# Fitting a nanobody to an FHA domain

This site poses a mixed chemical problem: its strands and loops set greasy and aromatic side chains among amides, charges and backbone groups seeking hydrogen bonds. A binder must cover the former while satisfying the latter. The target is an FHA domain-containing protein from Triticum urartu, possibly just one domain of it, and the binder is a 113-residue nanobody.

Target sequence: MSGMNAGMGSARGDQLDAGFAKLQGEDFQYIMQSYEIIVGRNSKKGNVDLDLSAVGGDRDVSRRHARIFYDFQHRSFALEVLGQHGCYVQRVLHRPGDDPVKLKSQDLIQIGQTQFYFLLPARPIFASFAGEETP

Starting nanobody: DVQLQASGGGSVQAGGSLRLSCVASQNLSGIPFLGWYRQVPGSQRERVALIVGDNIKYAGSVEGRFTISRDNAKNSIYLQMNNLKPEDSAVYYCRAFGWDDYWGQGTQVTVSS

Predicted starting complex, target first:
């Protein structure tokens, strides 16, 4: 699923859909409603799920920069680095080719000049993949 | 379900100081973004100061004059405002956000020249 736009327009009221996870920056939010998203920047060649050029800056951001996904074997979200400039997770740089990085709630992610937190719901019924939400 | 109660506004002369307080009805330790915003009627709210995890950021117009802080034991966020200027006059709102997004009701600050 692409399409939950981060940013100023999403502050309209109570249309919070149940989601698996949330990416929260200073001036944007993105609710993950699928088990996998691509983070990067839109271009003439295609769109990604979270377009960082729309919410911050695209400096040092590849078109397909990171994959954030739920790893069912390890029962956790993870981040796979795709972009050549890498991703910081908890201030540690990770590069393409590295194993996916396990994500915990409130991990700080930096891609290019954009920083955001990876968040899981405090109320498990919205984040439970075992029953409350059909993907 | 978190209620934020802002207080400490008032009228002061230019050059004066005020300290704003924002008391939460619940613990704020699980909330990654805590901040103060301000709004002049007819304008959008603008960010004044923000705690992001362990880091603090200020709007350029207030840096060096305003200090944001938190007291987790009191579920409170503060804004110390020094050397106030007439352009600092606004309604000041505290905000706590992450998974959920909570706003205080605002407190008026008026700085006379």

All structures and outcomes here are computed, not measured. Numbering is sequential along each chain rather than by antibody convention. Every substitution is made in the binder, on the baseline, meaning the best design so far.

At the start, the binder's CDR1 lies against target Gln24 to Glu26, Gln106, Tyr117 and Leu119. CDR2 meets Glu26 and Tyr117, CDR3 meets Ala21, Lys22, Gln24 and Leu119 to Pro121, and framework Arg47 pairs with target Glu26 and Asp27.

## Step 1

Assume CDR3 carries tyrosine in place of Trp99. Is binding predicted to drop? No, it is predicted to rise, and this becomes the baseline.

Tyrosine keeps tryptophan's contacts with target Lys22, Leu119, Leu120 and Pro121, including the backbone hydrogen bond to Lys22. It trades contact with Ala21 for Phe20 and hydrogen-bonds to the Phe20 backbone. A ring tipped with a hydroxyl seems to suit this greasy patch with a polar rim.

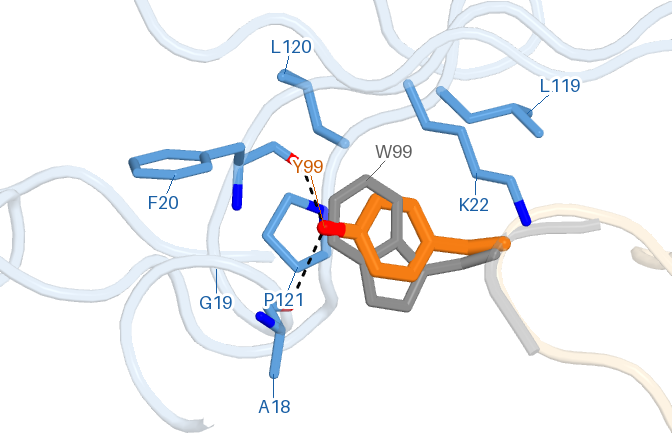
Tyrosine (orange) in place of Trp99 (gray), with target residues including Phe20, Lys22 and Leu119 to Pro121 in blue. Only one of the repeated predictions is pictured each time, with dashes for its possible hydrogen bonds; only those that persist from model to model count as bonds in the text.

## Step 2

What are asparagine in place of Val52 (CDR2) and phenylalanine in place of Asp100 (CDR3) likely to do to binding? They likely enhance it, and both are kept.

Valine only grazes target Tyr117, whereas asparagine rests against it and forms a hydrogen bond. Phenylalanine reaches target Gln15, where aspartate had no lasting partner. The binder also repositions, and neither substitution can be credited alone.

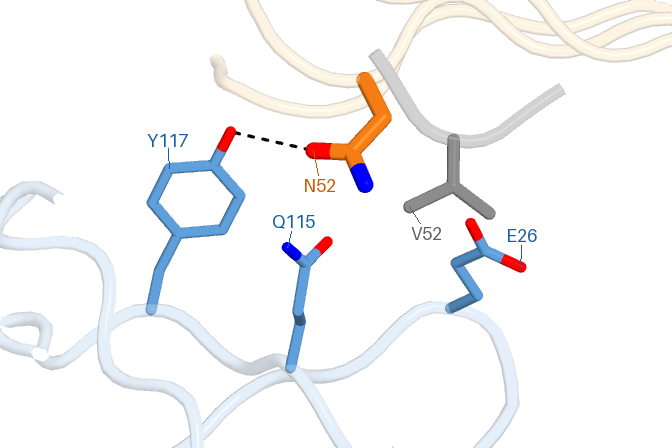
Asparagine in place of Val52, with target Glu26, Gln115 and Tyr117.

## Step 3

Does phenylalanine in place of Pro32, in CDR1, leave predicted binding better or worse? Much worse, so proline stays.

The ring adds target Gln106 to proline's contact with Tyr117. But the binder moves, its Gly30 loses a backbone hydrogen bond to Gln106, and its Phe33 leaves target Gly25 and Glu26. The extra bulk probably displaces its neighbours.

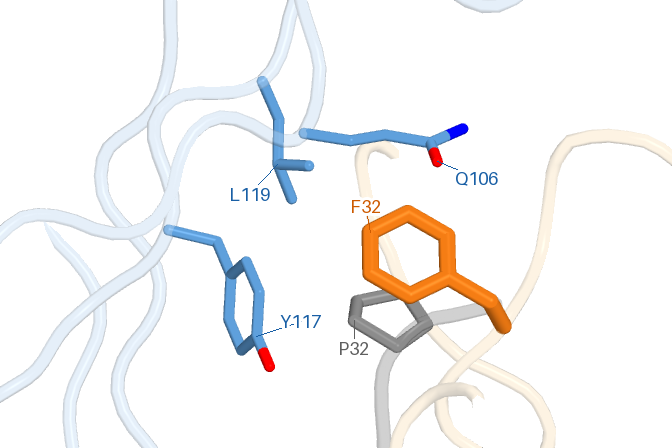
Phenylalanine in place of Pro32, with target Gln106, Tyr117 and Leu119.

## Step 4

Can you tell whether lysine in place of Gly53, in CDR2, improves or worsens predicted binding? Neither; it looks neutral, and glycine stays.

Glycine merely brushes target Tyr117. Lysine lies along that ring and hydrogen-bonds to target Gln106 as the binder resettles. These contacts do not explain the lack of gain.

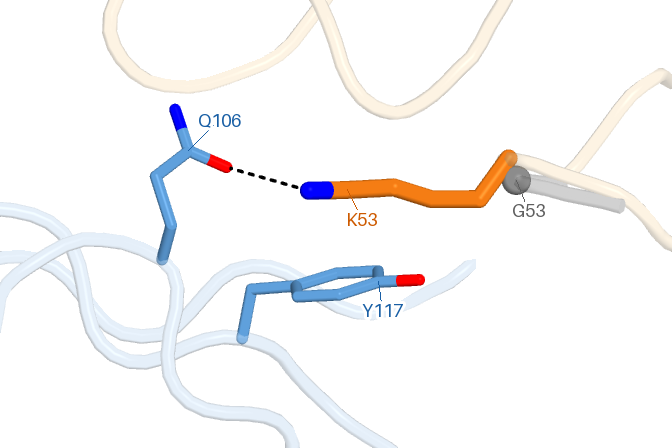
Lysine in place of Gly53, with target Gln106 and Tyr117 and the old binder laid onto the new pose.

## Step 5

Assume CDR1 takes glutamine in place of Ile31 and valine in place of Pro32, while CDR3 takes glutamine in place of Phe97 and threonine in place of Asp101. Is binding predicted to drop? No, it is predicted to rise, and all four carry forward.

Val32 extends proline's Tyr117 contact to target Gln106 and Leu119. Gln97 keeps the contact with target Gln24 and adds a hydrogen bond, which phenylalanine's ring cannot supply. Gln31 just reaches Gln106, and position 101 remains unengaged. In the adjusted pose, binder Ser29 takes over Gly30's bond to Gln106, and Gly98 loses its backbone bond to target Lys22. Positions 32 and 97 are plausible contributors, though neither is isolated.

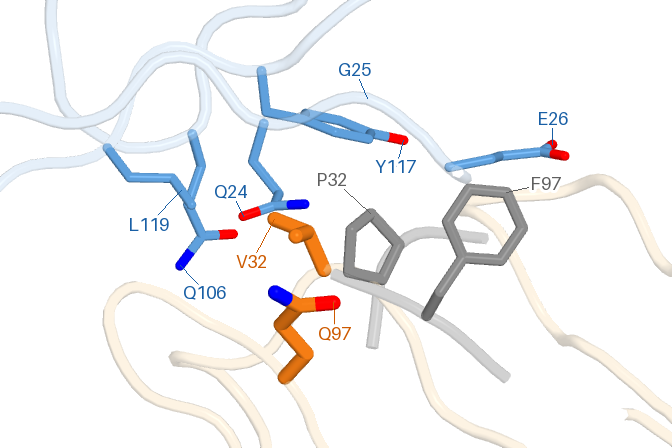
Valine in place of Pro32 and glutamine in place of Phe97, with target Gln24, Gln106, Tyr117 and Leu119.

## Step 6

What are glutamine in place of Asn52, glutamate in place of both Gly98 and Thr101, and leucine in place of Phe100 likely to do to binding? They likely diminish it sharply, so the baseline stands.

In this baseline, Asn52 hydrogen-bonds to target Glu26 and Tyr117; the longer glutamine bonds to Gln115 instead. Leu100 only skims target Asp14, against which Phe100 now rests. Glu98 bonds to target Gln106, Glu101 makes glancing contacts, and the backbone bond to Gln106 returns from Ser29 to Gly30. Losing asparagine's bridge is one possible cause.

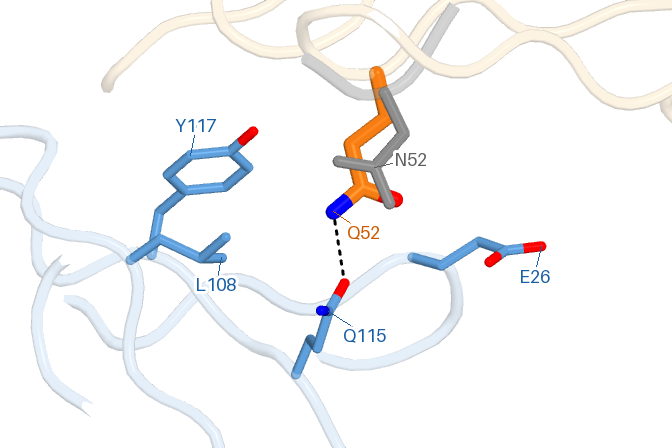
Glutamine in place of Asn52, with target Glu26, Gln115 and Tyr117.

## Step 7

Do asparagine in place of Gly53, valine in place of Tyr99, arginine in place of Phe100 and leucine in place of Tyr102 leave predicted binding better or worse? Far worse, and none is kept.

Tyr99 by now spans target Ala21, Lys22, Leu119 to Pro121 and Ile125, and bonds to the Gly19 backbone. Valine retains only Pro121 and the Lys22 backbone bond. The other replacements find little to hold, giving up target Asp14 and Arg12. The binder shifts, gaining some contacts but losing the hydrogen bonds from its Asn52 to Glu26 and Gln97 to Gln24. Stripping CDR3 of these rings probably removes too much contact surface.

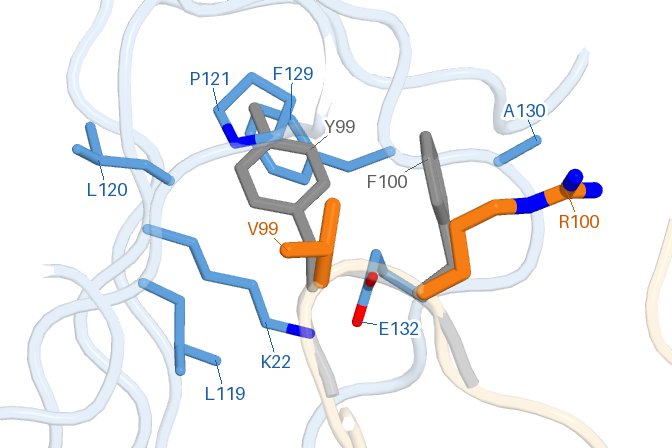
Valine in place of Tyr99 and arginine in place of Phe100, with target Lys22 and Leu119 to Pro121.

## Step 8

Can you tell whether leucine in place of Gly98, in CDR3, improves or worsens predicted binding? It worsens it greatly, and glycine stays.

Glycine lightly touches target Leu119. Leucine presses against target Gln106, the binder moves, and its Ser29 loses the bond to that residue. Glu98 accompanied the same loss, suggesting that a side chain here intrudes on CDR1's hold.

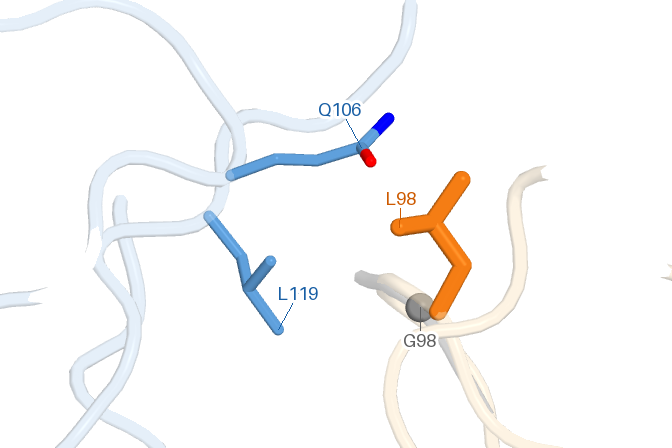
Leucine in place of Gly98, with target Gln106 and Leu119.

## Step 9

Assume four starting residues return: proline in place of Val32, valine in place of Asn52, and aspartate in place of both Phe100 and Thr101. Is binding predicted to drop? Yes, steeply, and the baseline holds.

The binder loses position 32's contact with target Gln106, position 52's bonds to Glu26 and Tyr117, and position 100's contact with Asp14. Binder Gly98 regains its bond to Lys22 and Lys57 leans on Glu26, apparently without compensating. The four reversed substitutions seem to matter as a group.

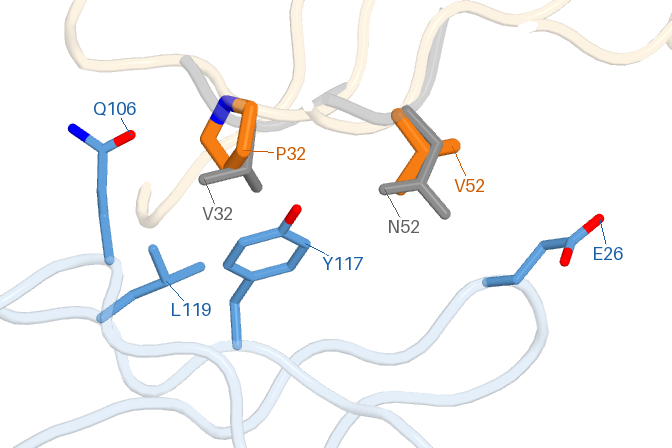
Proline in place of Val32 and valine in place of Asn52, with target Glu26, Gln106, Tyr117 and Leu119.

## Step 10

What are tyrosine in place of Phe33, arginine in place of both Gln97 and Phe100, and asparagine in place of Tyr102 likely to do to binding? They likely diminish it severely, and are dropped.

The original residues meet target Gln24 to Glu26, Tyr117, Asp14 and Arg12. The variant cannot be placed reliably, so contacts cannot identify the cause.

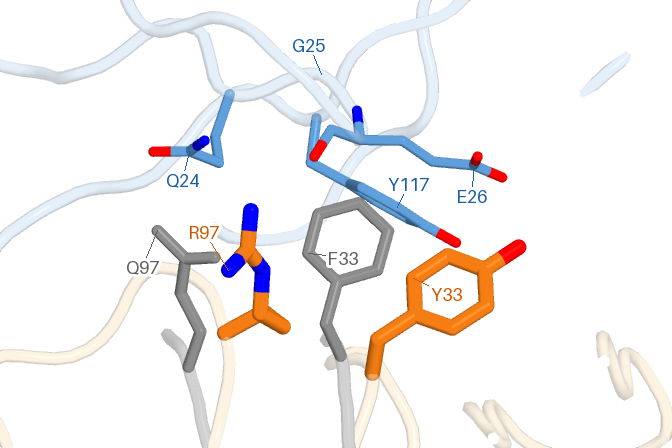
Tyrosine in place of Phe33 and arginine in place of Gln97, laid onto the earlier design's pose beside target Gln24 to Glu26 and Tyr117.

## Step 11

Do lysine in place of Phe33 and tryptophan in place of Tyr99 leave predicted binding better or worse? Much worse, so both original rings stay.

Again the binder's placement is uncertain. Tryptophan fitted the starting complex, so suspicion falls more on exchanging Phe33's flat contact with target Gln24 to Glu26 and Tyr117 for a flexible, charged chain.

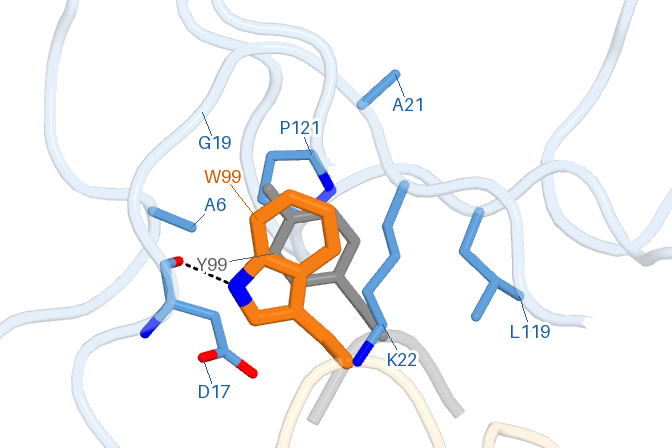
Tryptophan in place of Tyr99, with target Gly19, Ala21, Lys22, Leu119 and Pro121.

## Step 12

Can you tell whether serine in place of Gly30, glutamine in place of Phe33, phenylalanine in place of Tyr99 and tyrosine in place of Phe100 improve or worsen predicted binding? They worsen it, and are not kept.

Gln33 touches target Gln24 and bonds to the Gly25 backbone, but leaves Glu26 and Tyr117. Phe99 keeps most contacts yet, lacking a hydroxyl, loses the Gly19 bond. Tyr100 adds target Asp17, and Ser30 changes little. As the binder shifts, its Asn52 loses its hydrogen bonds. Any of these losses could contribute.

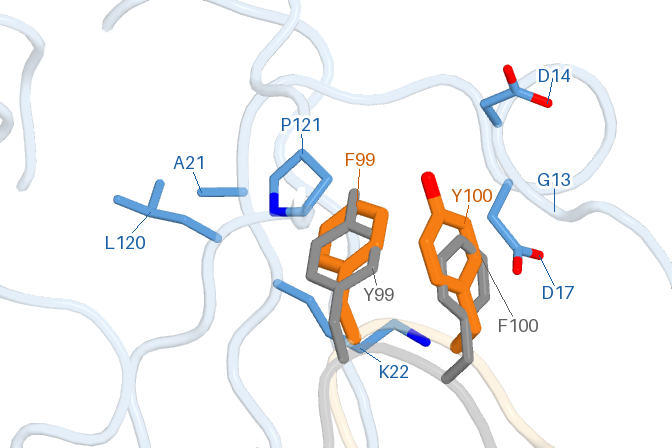
Phenylalanine in place of Tyr99 and tyrosine in place of Phe100, with target Asp14, Asp17, Lys22 and Pro121.

## Step 13

Assume CDR1 carries methionine in place of Gln31. Is binding predicted to drop? No, it is predicted to stay about level, and glutamine remains.

The pose changes, but both side chains only brush target Gln106, so polarity here probably matters little.

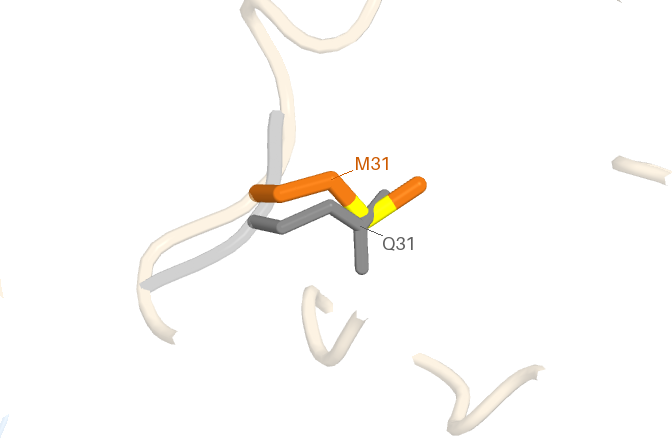
Methionine in place of Gln31, with no target residue close enough to be drawn.

## Step 14

What are asparagine in place of Phe33 and proline in place of Phe100 likely to do to binding? They likely diminish it sharply, leaving the baseline unchanged.

Asparagine scarcely reaches the surface that Phe33 covers, and proline leaves target Asp14 to graze Ala122. The binder moves, losing hydrogen bonds from its Asn52 to Glu26, Gln97 to Gln24 and Tyr99 to Lys22. One or both rings may steady these polar contacts.

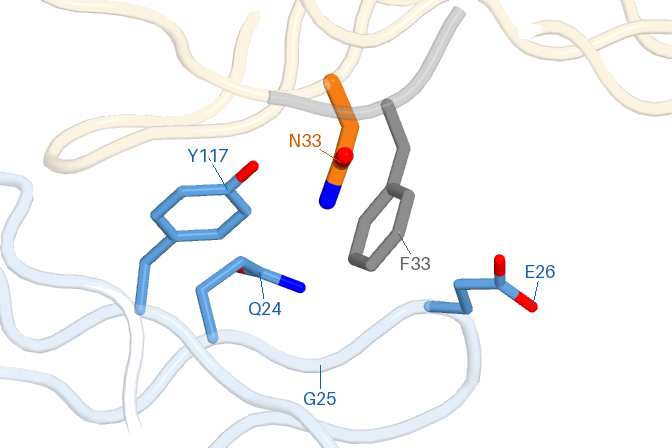
Asparagine in place of Phe33, with target Gln24 to Glu26 and Tyr117.

## Step 15

Do leucine in place of Asn52, lysine in place of Gly98, tryptophan in place of Tyr99 and arginine in place of Tyr102 leave predicted binding better or worse? Far worse, and none is kept.

Leucine cannot make asparagine's hydrogen bonds, tryptophan loses target Gly19 and Ile125, and arginine leaves target Arg12, perhaps repelled by its charge. Lys98 brushes Gln106, and binder Ser29 again loses its bond there. The shifted binder also gives up Val32's contact with Leu119 and Arg47's salt bridge to Asp27. New links from its Gly53 to Tyr117 and Asp54 to Arg91 seem insufficient.

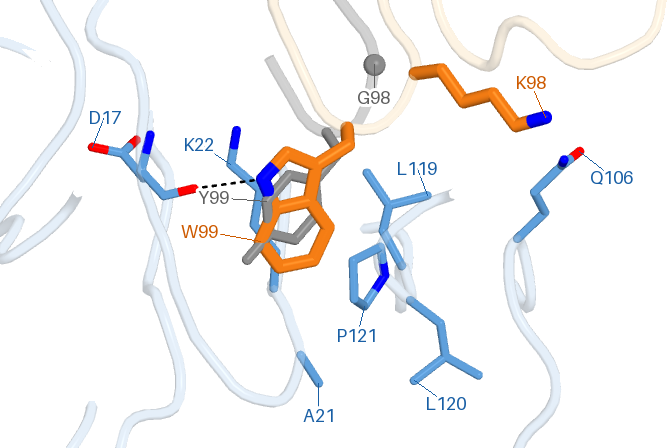
Tryptophan in place of Tyr99 and lysine in place of Gly98, with target Lys22, Gln106 and Leu119 to Pro121.

## What this target wants

The best design comes from step 5 and carries Gln31, Val32, Asn52, Gln97, Tyr99, Phe100 and Thr101. It is predicted to bind far better than the start, with a confidently modelled interface.

Final nanobody: DVQLQASGGGSVQAGGSLRLSCVASQNLSGQVFLGWYRQVPGSQRERVALINGDNIKYAGSVEGRFTISRDNAKNSIYLQMNNLKPEDSAVYYCRAQGYFTYWGQGTQVTVSS

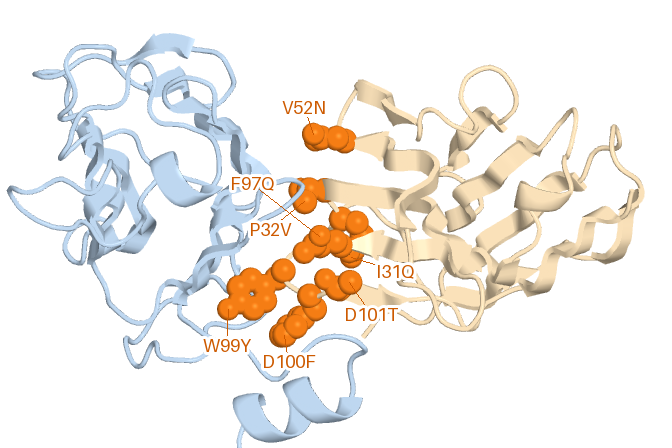
The final complex, with the target pale blue, the binder pale orange and side chains that differ from the start as orange spheres.

The predictions favor aromatic cover combined with well-placed hydrogen bonds. The clearest case is tyrosine at binder position 99, covering the target's Leu119 to Pro121 patch while bonding to nearby backbone. With evidence only from combined substitutions, they also favor phenylalanine at 33 against Gln24 to Glu26 and Tyr117, compact valine at 32, asparagine at 52 bridging Glu26 and Tyr117, glutamine at 97 pairing with Gln24, and rings at 100 and 102 against Asp14 and Arg12. Binder Arg47 and Lys57 supply positive charge at the target's acidic Glu26 and Asp27 loop, beside Leu50, though none of the three is varied.

Positions 31 and 53 each tolerate a substitution without predicted gain. The predictions argue against a bulky ring at 32, removing the rings at 33 and 99, and replacing Gly98 with a large side chain, since an added contact can cost the binder its hold elsewhere.